# Mutating a minibinder against the chaperone CsgH

The starting design was a 73-residue minibinder set against CsgH, a curli-like amyloid fiber formation chaperone from Rhizobiaceae.

Target sequence: MNGQTILGNSSDPRIKACGVRIGGQEMATLRPFIEGAADLNGSFALSIAKQSPGGSSTTSQKNRFSEGSLGDTQVVINRPGRVRITLVVTDDAGKTLCDLDQTIELSQPMTRI

Starting binder: MLYYEGKARLTFLDKNGIPPENYHNAILKVDPKLGKTLEDVYEDYKEEARIVFSAQLARATALTVTVKFIGED

Co-folded model of the target and the binder:
């Protein structure tokens, strides 16, 4: 297991798990996901706000999804930093499938000395 | 320190109606001793935006990038 999973909340029985997976060594890769019924369709909104010594940033991605998968959506950001991650996933009927709002610390890349 | 605001938008065609939204906004802190021009900061920020969106870049129809100076301290 190489990475971190930030779990979101869902009250919908079609969702087994949802959230954002964080990976990558030099850079952080953030991948939103849902797991559950394969016939889900809807939209998602991902927002990532980062504070670091070099400044601050906000990344926003909104897209549709189908067949129970958020696809290959990924955001790449530098390490280290303090990051607020928000994710909202909504089906085509307007029901919220997943909600995430968490702040985490991204660690420095691994030091060899 | 010199401060710039960078804005980047990745655009691509979505078959299902409303175009997807892919934005990156940043406040960039730049050391004036580096002597960077606005063009230098723009090119640096454009490369950062390309990295941020790297997973979607091949399917994009456009990457629109702007940078403006917003102040100093």
């Amino acid at each position: 297991m190489n990475g971190q999973t930030i779990l979101g909340n869902s009250s919908d029985p079609r969702i087994k798990a949802c959230g954002v997976r964080i990976g990558g060594q030099e850079m952080a890769t953030l991948r939103p996901f849902i797991e559950g019924a394969a016939d889900l369709n809807g939209s998602f909104a991902l927002s990532i706000a980062k504070q670091s010594p070099g400044g601050s940033s906000t990344t926003s991605q909104k897209n549709r999804f189908s067949e129970g998968s958020l696809g290959d959506t990924q955001v790449v950001i530098n390490r280290p930093g303090r990051v607020r991650i928000t994710l909202v996933v909504t089906d085509d009927a307007g029901k919220t499938l997943c909600d995430l709002d968490q702040t985490i610390e991204l660690s420095q890349p691994m030091t060899r000395i | 320190m010199l401060y710039y605001e960078g804005k980047a938008r990745l655009t691509f065609l979505d078959k299902n109606g409303i175009p997807p939204e892919n934005y990156h906004n940043a406040i960039l802190k730049v050391d004036p001793k580096l002597g960077k021009t606005l063009e230098d900061v723009y090119e640096d920020y454009k490369e950062e935006a390309r990295i941020v969106f790297s997973a979607q870049l091949a399917r994009a129809t456009a990457l629109t990038v702007t940078v403006k100076f917003i102040g100093e301290d």

Every structure and binding outcome here came from computation, with nothing measured.

The binder's second strand ran alongside a target strand. Binder residues Glu21, Tyr23, Asn25, Ile27 and Lys29 made backbone hydrogen bonds to the target's Lys62, Ser60, Thr58, Ser56 and Gly54, respectively. The binder's first helix and the following loop met a second stretch of the target, from Asp72 to Val76. Each mutant was built on, and compared with, the best design so far, called the baseline.

## Asp14Glu

In the model, Asp14Glu appeared to leave the binder far worse at binding the target. Asp14, on the binder's first strand, had no steady target contact, yet lengthening it by one carbon left the complex without a reliable predicted arrangement. The contacts did not explain this, and Asp14 stayed.

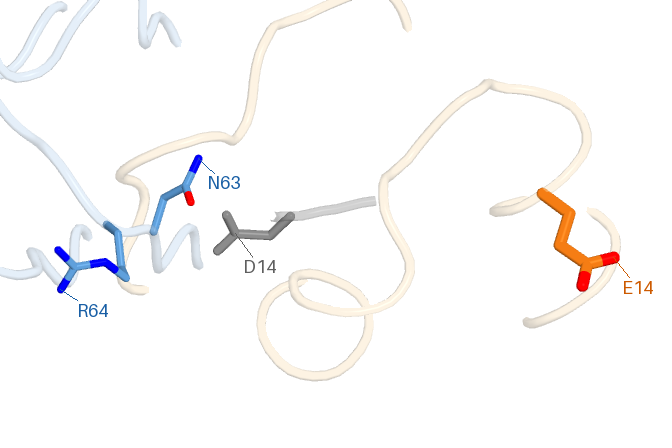
Asp14Glu laid onto the earlier design's pose near target Asn63 and Arg64, with the old side chain gray, the new one orange and target residues blue. Only one of the repeated predictions is pictured each time, with dashes for its possible hydrogen bonds; some don't hold up in repeat predictions, and the text doesn't count them.

## Tyr23Thr

With Tyr23Thr in place, the target was predicted to be engaged better than by the baseline. Both residues made the same backbone hydrogen bond to target Ser60, while the binder's neighboring Asn22 gained a hydrogen bond to target Gln61. Threonine's branched side chain favors strand geometry, so it may have steadied the pairing. This mutant became the baseline.

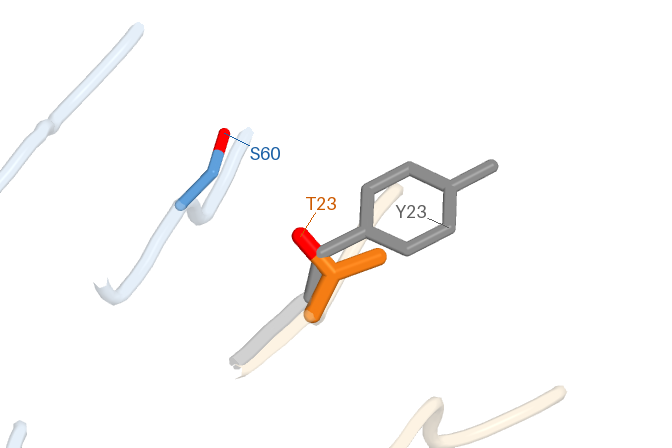
Tyr23Thr beside target Ser60.

## His24Asn

Carrying His24Asn, the modelled complex appeared more stable than the baseline. On the binder's pairing strand, histidine had rested against target Ser57 and Thr59, whereas asparagine hydrogen-bonded to Thr59. A small amide plausibly suited this hydroxyl-rich surface better than a ring. Binder Val52 also gained packing against Thr59, although binder Arg59 lost its salt bridge to target Asp72. Asn24 was carried forward.

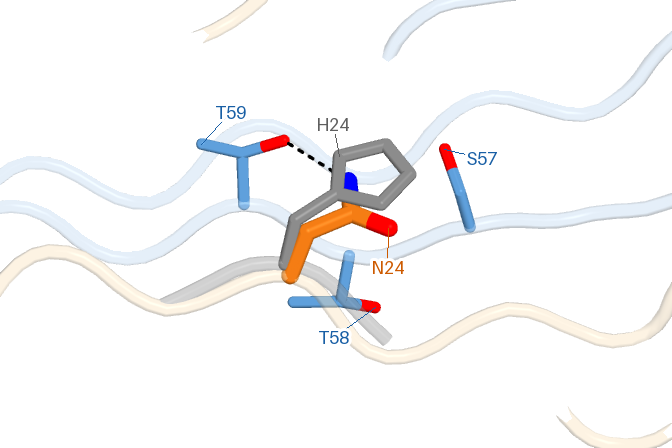
His24Asn with target Ser57, Thr58 and Thr59.

## Pro20Arg

The Pro20Arg variant was predicted to be much less able to bind the target. Proline had packed against target Asn63 at the start of the binder's pairing strand. With arginine there, the model could not place the binder with confidence, leaving no new contacts to explain the drop. The mutation was set aside.

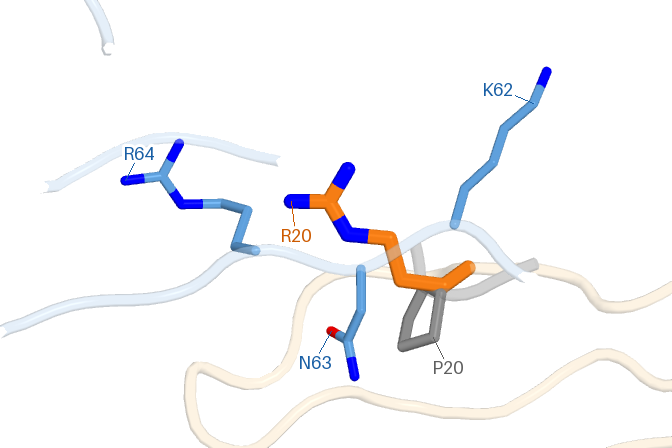
Pro20Arg near target Lys62, Asn63 and Arg64.

## Val52Asn

Val52Asn was, by prediction, a probable and large impairment. Val52, on the binder's first helix, had packed against target Thr59 and shared a backbone hydrogen bond with target Val76. The mutant yielded no dependable pose, so it was unclear why a polar amide fared so poorly in this background. The baseline kept its valine.

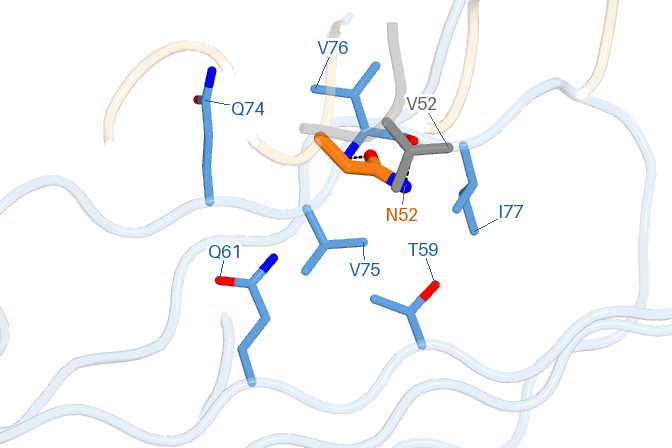
Val52Asn among target Thr59, Gln61 and Gln74 through Ile77.

## Asn22Leu

Asn22Leu seemed to hurt predicted binding. On the pairing strand, asparagine had both packed against and hydrogen-bonded to target Gln61, and leucine could only pack. Binder Glu21 also lost its hydrogen bond to target Ser60 and its packing and salt bridge with target Lys62. A new hydrogen bond from binder Asp14 to target Asn63 apparently did not compensate, and the baseline stood.

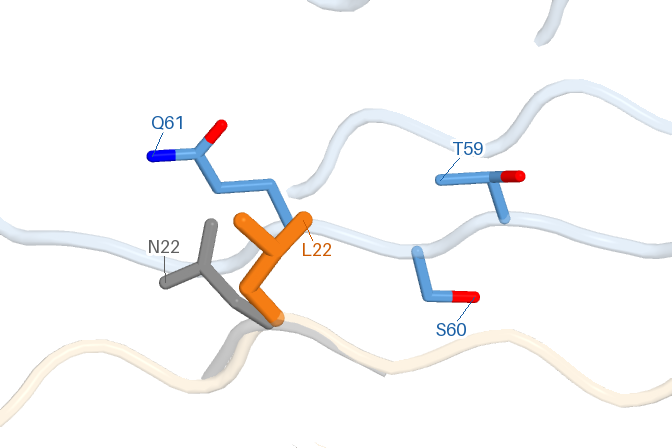
Asn22Leu beside target Thr59, Ser60 and Gln61.

## Asn25Asp + Ile51Leu + Val52Thr

In the model, Asn25Asp + Ile51Leu + Val52Thr left the binder far worse at binding. Asp25 lost the backbone hydrogen bond that Asn25 had made to target Thr58. On the helix, Leu51 kept the packing against target Val76, added Met27 and made a backbone hydrogen bond to Gln74. Thr52 packed against target Val75 instead of Thr59 and hydrogen-bonded to Val76's backbone.

The whole binder shifted, and its Pro20 and Glu21 lost contacts, including the backbone bond to target Lys62. Disrupted strand pairing was a plausible cause, though no single mutation could be blamed. None was kept.

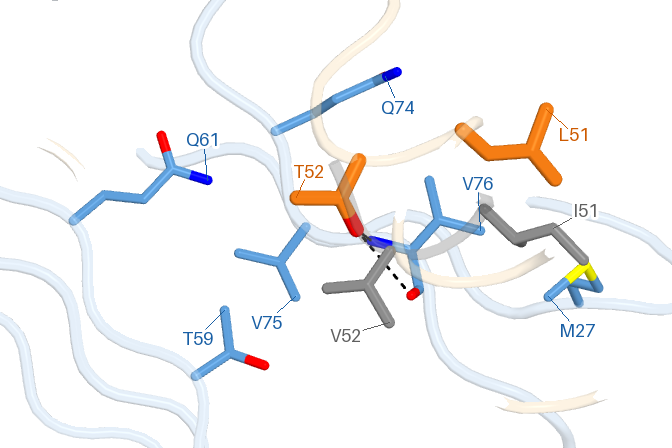
Val52Thr and Ile51Leu with target Met27, Thr59, Gln61 and Gln74 through Val76.

## Pro20Ser + Leu28Gln

With Pro20Ser + Leu28Gln in place, predicted engagement of the target was far worse than the baseline's. Ser20 kept proline's packing against target Asn63 and added hydrogen bonds to that residue and to the backbone of Lys62. Farther along the binder strand, position 28 only grazed target Gly54, before and after.

Binder Lys15 gained a hydrogen bond to target Ser66, but binder Glu21 lost its Ser60 hydrogen bond and its packing and salt bridge with Lys62. Extra hydrogen bonds evidently did not guarantee a better prediction, and the pair was dropped.

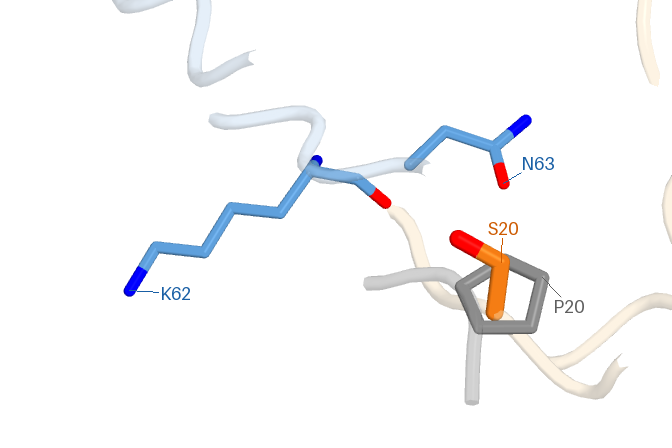
Pro20Ser beside target Lys62 and Asn63.

## Ile51Leu

Carrying Ile51Leu alone, the modelled complex appeared about as stable as the baseline. Isoleucine had packed against target Val76, while leucine only brushed Val76 and Met27. This helix position seemed to tolerate either hydrophobic shape, suggesting that Leu51 by itself had not caused the earlier triple mutant's decline. Ile51 was retained.

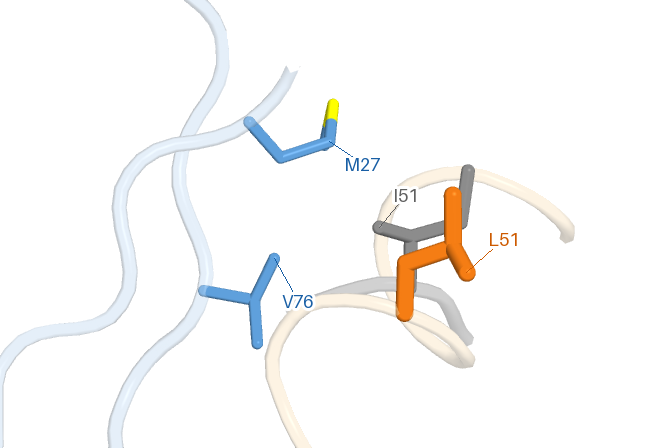
Ile51Leu near target Met27 and Val76.

## Phe53Leu

The Phe53Leu variant was expected to be far less able to bind. Phe53, on the binder's first helix, had made only glancing contact with target Thr59 and Gln61, yet leucine left no trustworthy pose. The aromatic ring may have supported the binder's own fold, something the target contacts could not show. Phenylalanine stayed.

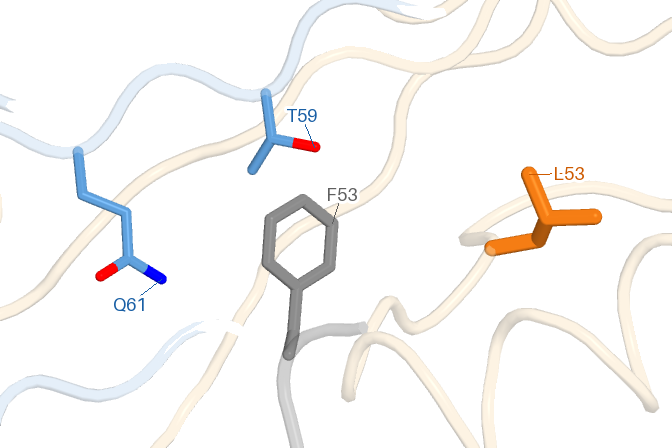
Phe53Leu laid onto the earlier design's pose near target Thr59 and Gln61.

## Pro20Arg + Asn22Leu + Gln56Glu

Pro20Arg + Asn22Leu + Gln56Glu was a probable improvement in predicted binding. Arg20 kept the packing against target Asn63 and added a hydrogen bond to target Arg64's backbone. Leu22 gave up the hydrogen bond to target Gln61 but packed against both Gln61 and Thr73. In the binder's loop, Glu56 lost glutamine's bond to Gln61, kept the one to target Gln74's backbone and also packed against Thr73.

Elsewhere, binder Phe12 reached Thr73, binder Lys15 formed a salt bridge with target Asp72, and binder Ile51 packed against target Met27. Binder Glu21 lost its bonds to Ser60 and Lys62.

Arg20 and Leu22 had each lowered the prediction alone, and Glu56 was never tested alone, so the credit belonged to the combination. Broader contact around Thr73 may have outweighed the losses. All three entered the baseline.

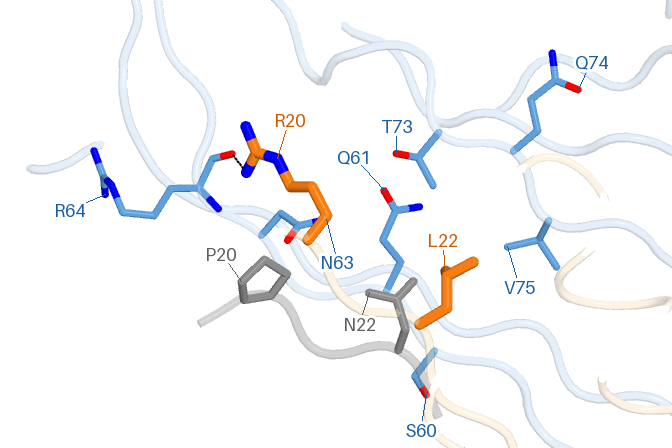
Asn22Leu and Pro20Arg with target residues including Gln61, Asn63, Arg64 and Thr73.

## Val52Asn + Thr64Asp

Val52Asn + Thr64Asp seemed to help predicted binding. Asn52 gave up valine's packing against target Thr59, but kept the backbone pairing with target Val76 and added another hydrogen bond to that backbone, a natural role for an amide. Position 64, on the binder's third strand, had no steady target contact as either residue. Binder Asn24 gained a hydrogen bond to target Thr58's backbone, and binder Glu48 gained one to target Asn78.

Since Val52Asn alone had fared badly earlier, its acceptance here presumably depended on Asp64, the preceding three mutations, or both. The pair was carried forward.

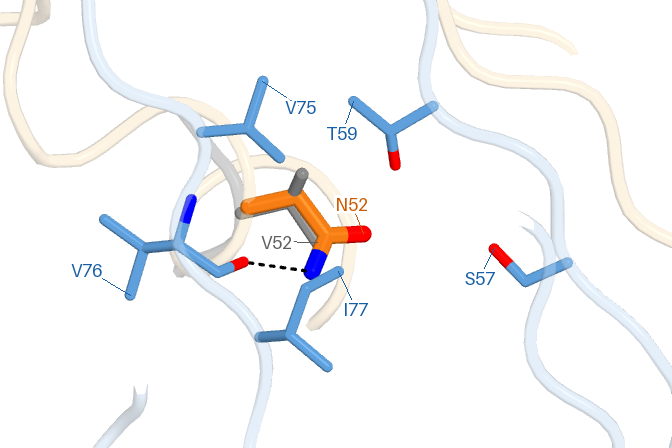
Val52Asn with target Ser57, Thr59, Val75, Val76 and Ile77.

## Arg20Leu + Glu21Ala + Glu56Asn

In the model, Arg20Leu + Glu21Ala + Glu56Asn appeared to leave the binder worse at binding. Leu20 still packed against target Asn63 but lost the bond to Arg64's backbone. Ala21, like the glutamate before it, hardly met the target. The shorter Asn56 kept the bond to target Gln74's backbone but no longer packed against Thr73. Either lost contact could have contributed, and the baseline was unchanged.

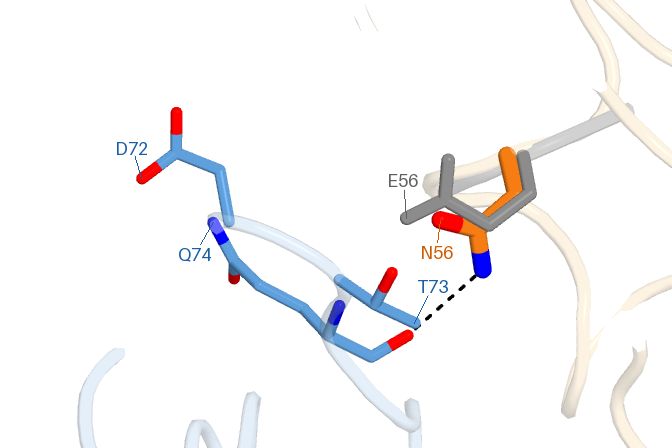
Glu56Asn near target Asp72, Thr73 and Gln74.

## Glu21Ser

With Glu21Ser in place, the target was predicted to be engaged less well than by the baseline. Binder Glu21 had only skimmed target residues Ser60 through Asn63, and serine skimmed just Gln61 and Asn63. Such faint contacts explained little, though glutamate's charge may have offered some attraction to target Lys62. Glu21 remained.

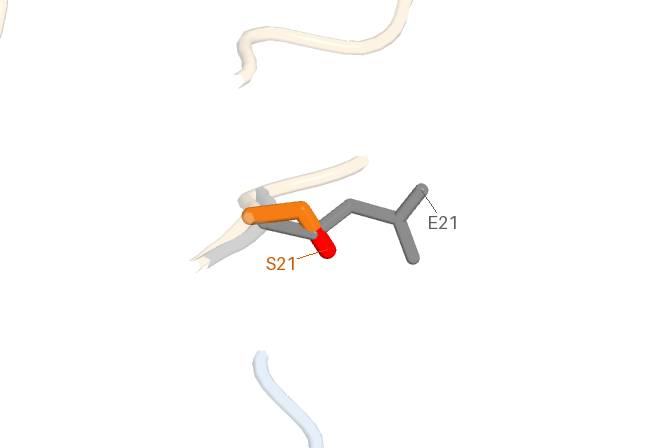
Glu21Ser, with no target residue close enough to be drawn.

## Lys15Glu + Asn24His + Asn52Ile

Carrying Lys15Glu + Asn24His + Asn52Ile, the modelled complex appeared far less stable than the baseline. Reversing the charge at binder loop position 15 removed the salt bridge and packing with target Asp72. His24 merely packed against target Ser57 and Thr59, where asparagine had hydrogen-bonded to both and to Thr58's backbone. Ile52 retained only the backbone pairing with target Val76.

The binder's Glu48 and Ile51 also lost their contacts with target Asn78 and Met27. Each mutation removed a polar interaction, so the blame could not be divided. All were discarded.

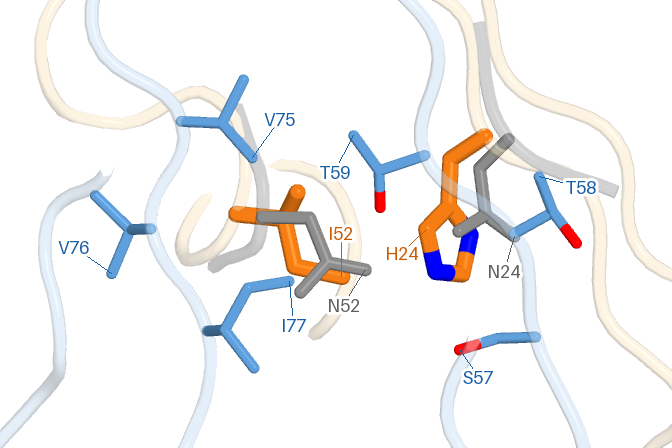
Asn52Ile and Asn24His with target Ser57 through Thr59 and Val75 through Ile77.

## Glu21Asp + Ala26Lys + Glu56Tyr

The Glu21Asp + Ala26Lys + Glu56Tyr variant was predicted to be far less able to bind, and no credible pose emerged. Binder Glu21 had been peripheral, but Ala26 had packed against target Ser57, and Glu56 had contacted target Thr73 and Gln74. Bulky lysine or tyrosine might have crowded those sites, though neither was tested separately. The baseline stood.

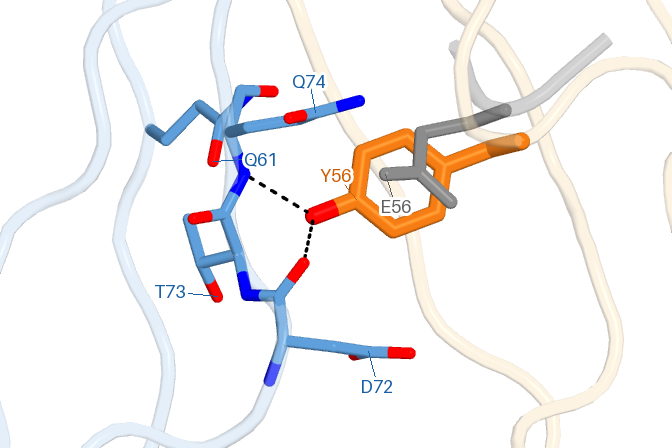
Glu56Tyr near target Gln61, Asp72, Thr73 and Gln74.

## What CsgH wants from a binder

The best design overall carried Pro20Arg + Asn22Leu + Tyr23Thr + His24Asn + Val52Asn + Gln56Glu + Thr64Asp. It was predicted to bind far better than the starting design, with a confidently modelled interface.

Final binder: MLYYEGKARLTFLDKNGIPRELTNNAILKVDPKLGKTLEDVYEDYKEEARINFSAELARATALDVTVKFIGED

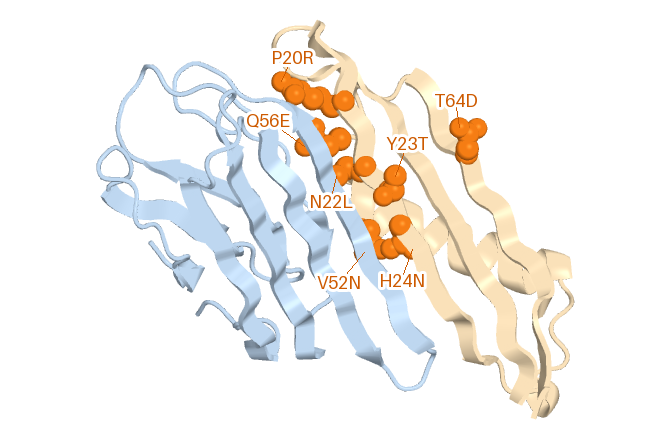
The whole final complex, with the target pale blue, the binder pale orange and side chains that differ from the start shown as orange spheres.

The predictions favored a binder strand paired with target Gly54 through Ser60, using the backbone at binder positions 23, 25, 27 and 29. The clearest side-chain preferences, each shown by a single mutation, were strand-friendly threonine at 23 and a small hydrogen-bonding amide at 24, facing the target's serines and threonines.

They also favored covering the target's second stretch: positive binder Lys15 against Asp72, binder Phe12, Leu22 and Glu56 around Thr73, and binder Asn52 bonded to Val76's backbone. Either isoleucine or leucine served at binder position 51 when compared. Arg20, which reached target Arg64's backbone, was favored only in combination, as were Leu22 and Asn52.

The predictions argued against Asp14Glu, Glu21Ser and Phe53Leu, even though those binder positions had little or no target contact when tested. More tentatively, because the evidence came from combined mutations, they disfavored negative charge at binder position 15, bulky side chains at 26 and 56, and changes that broke the strand pairing.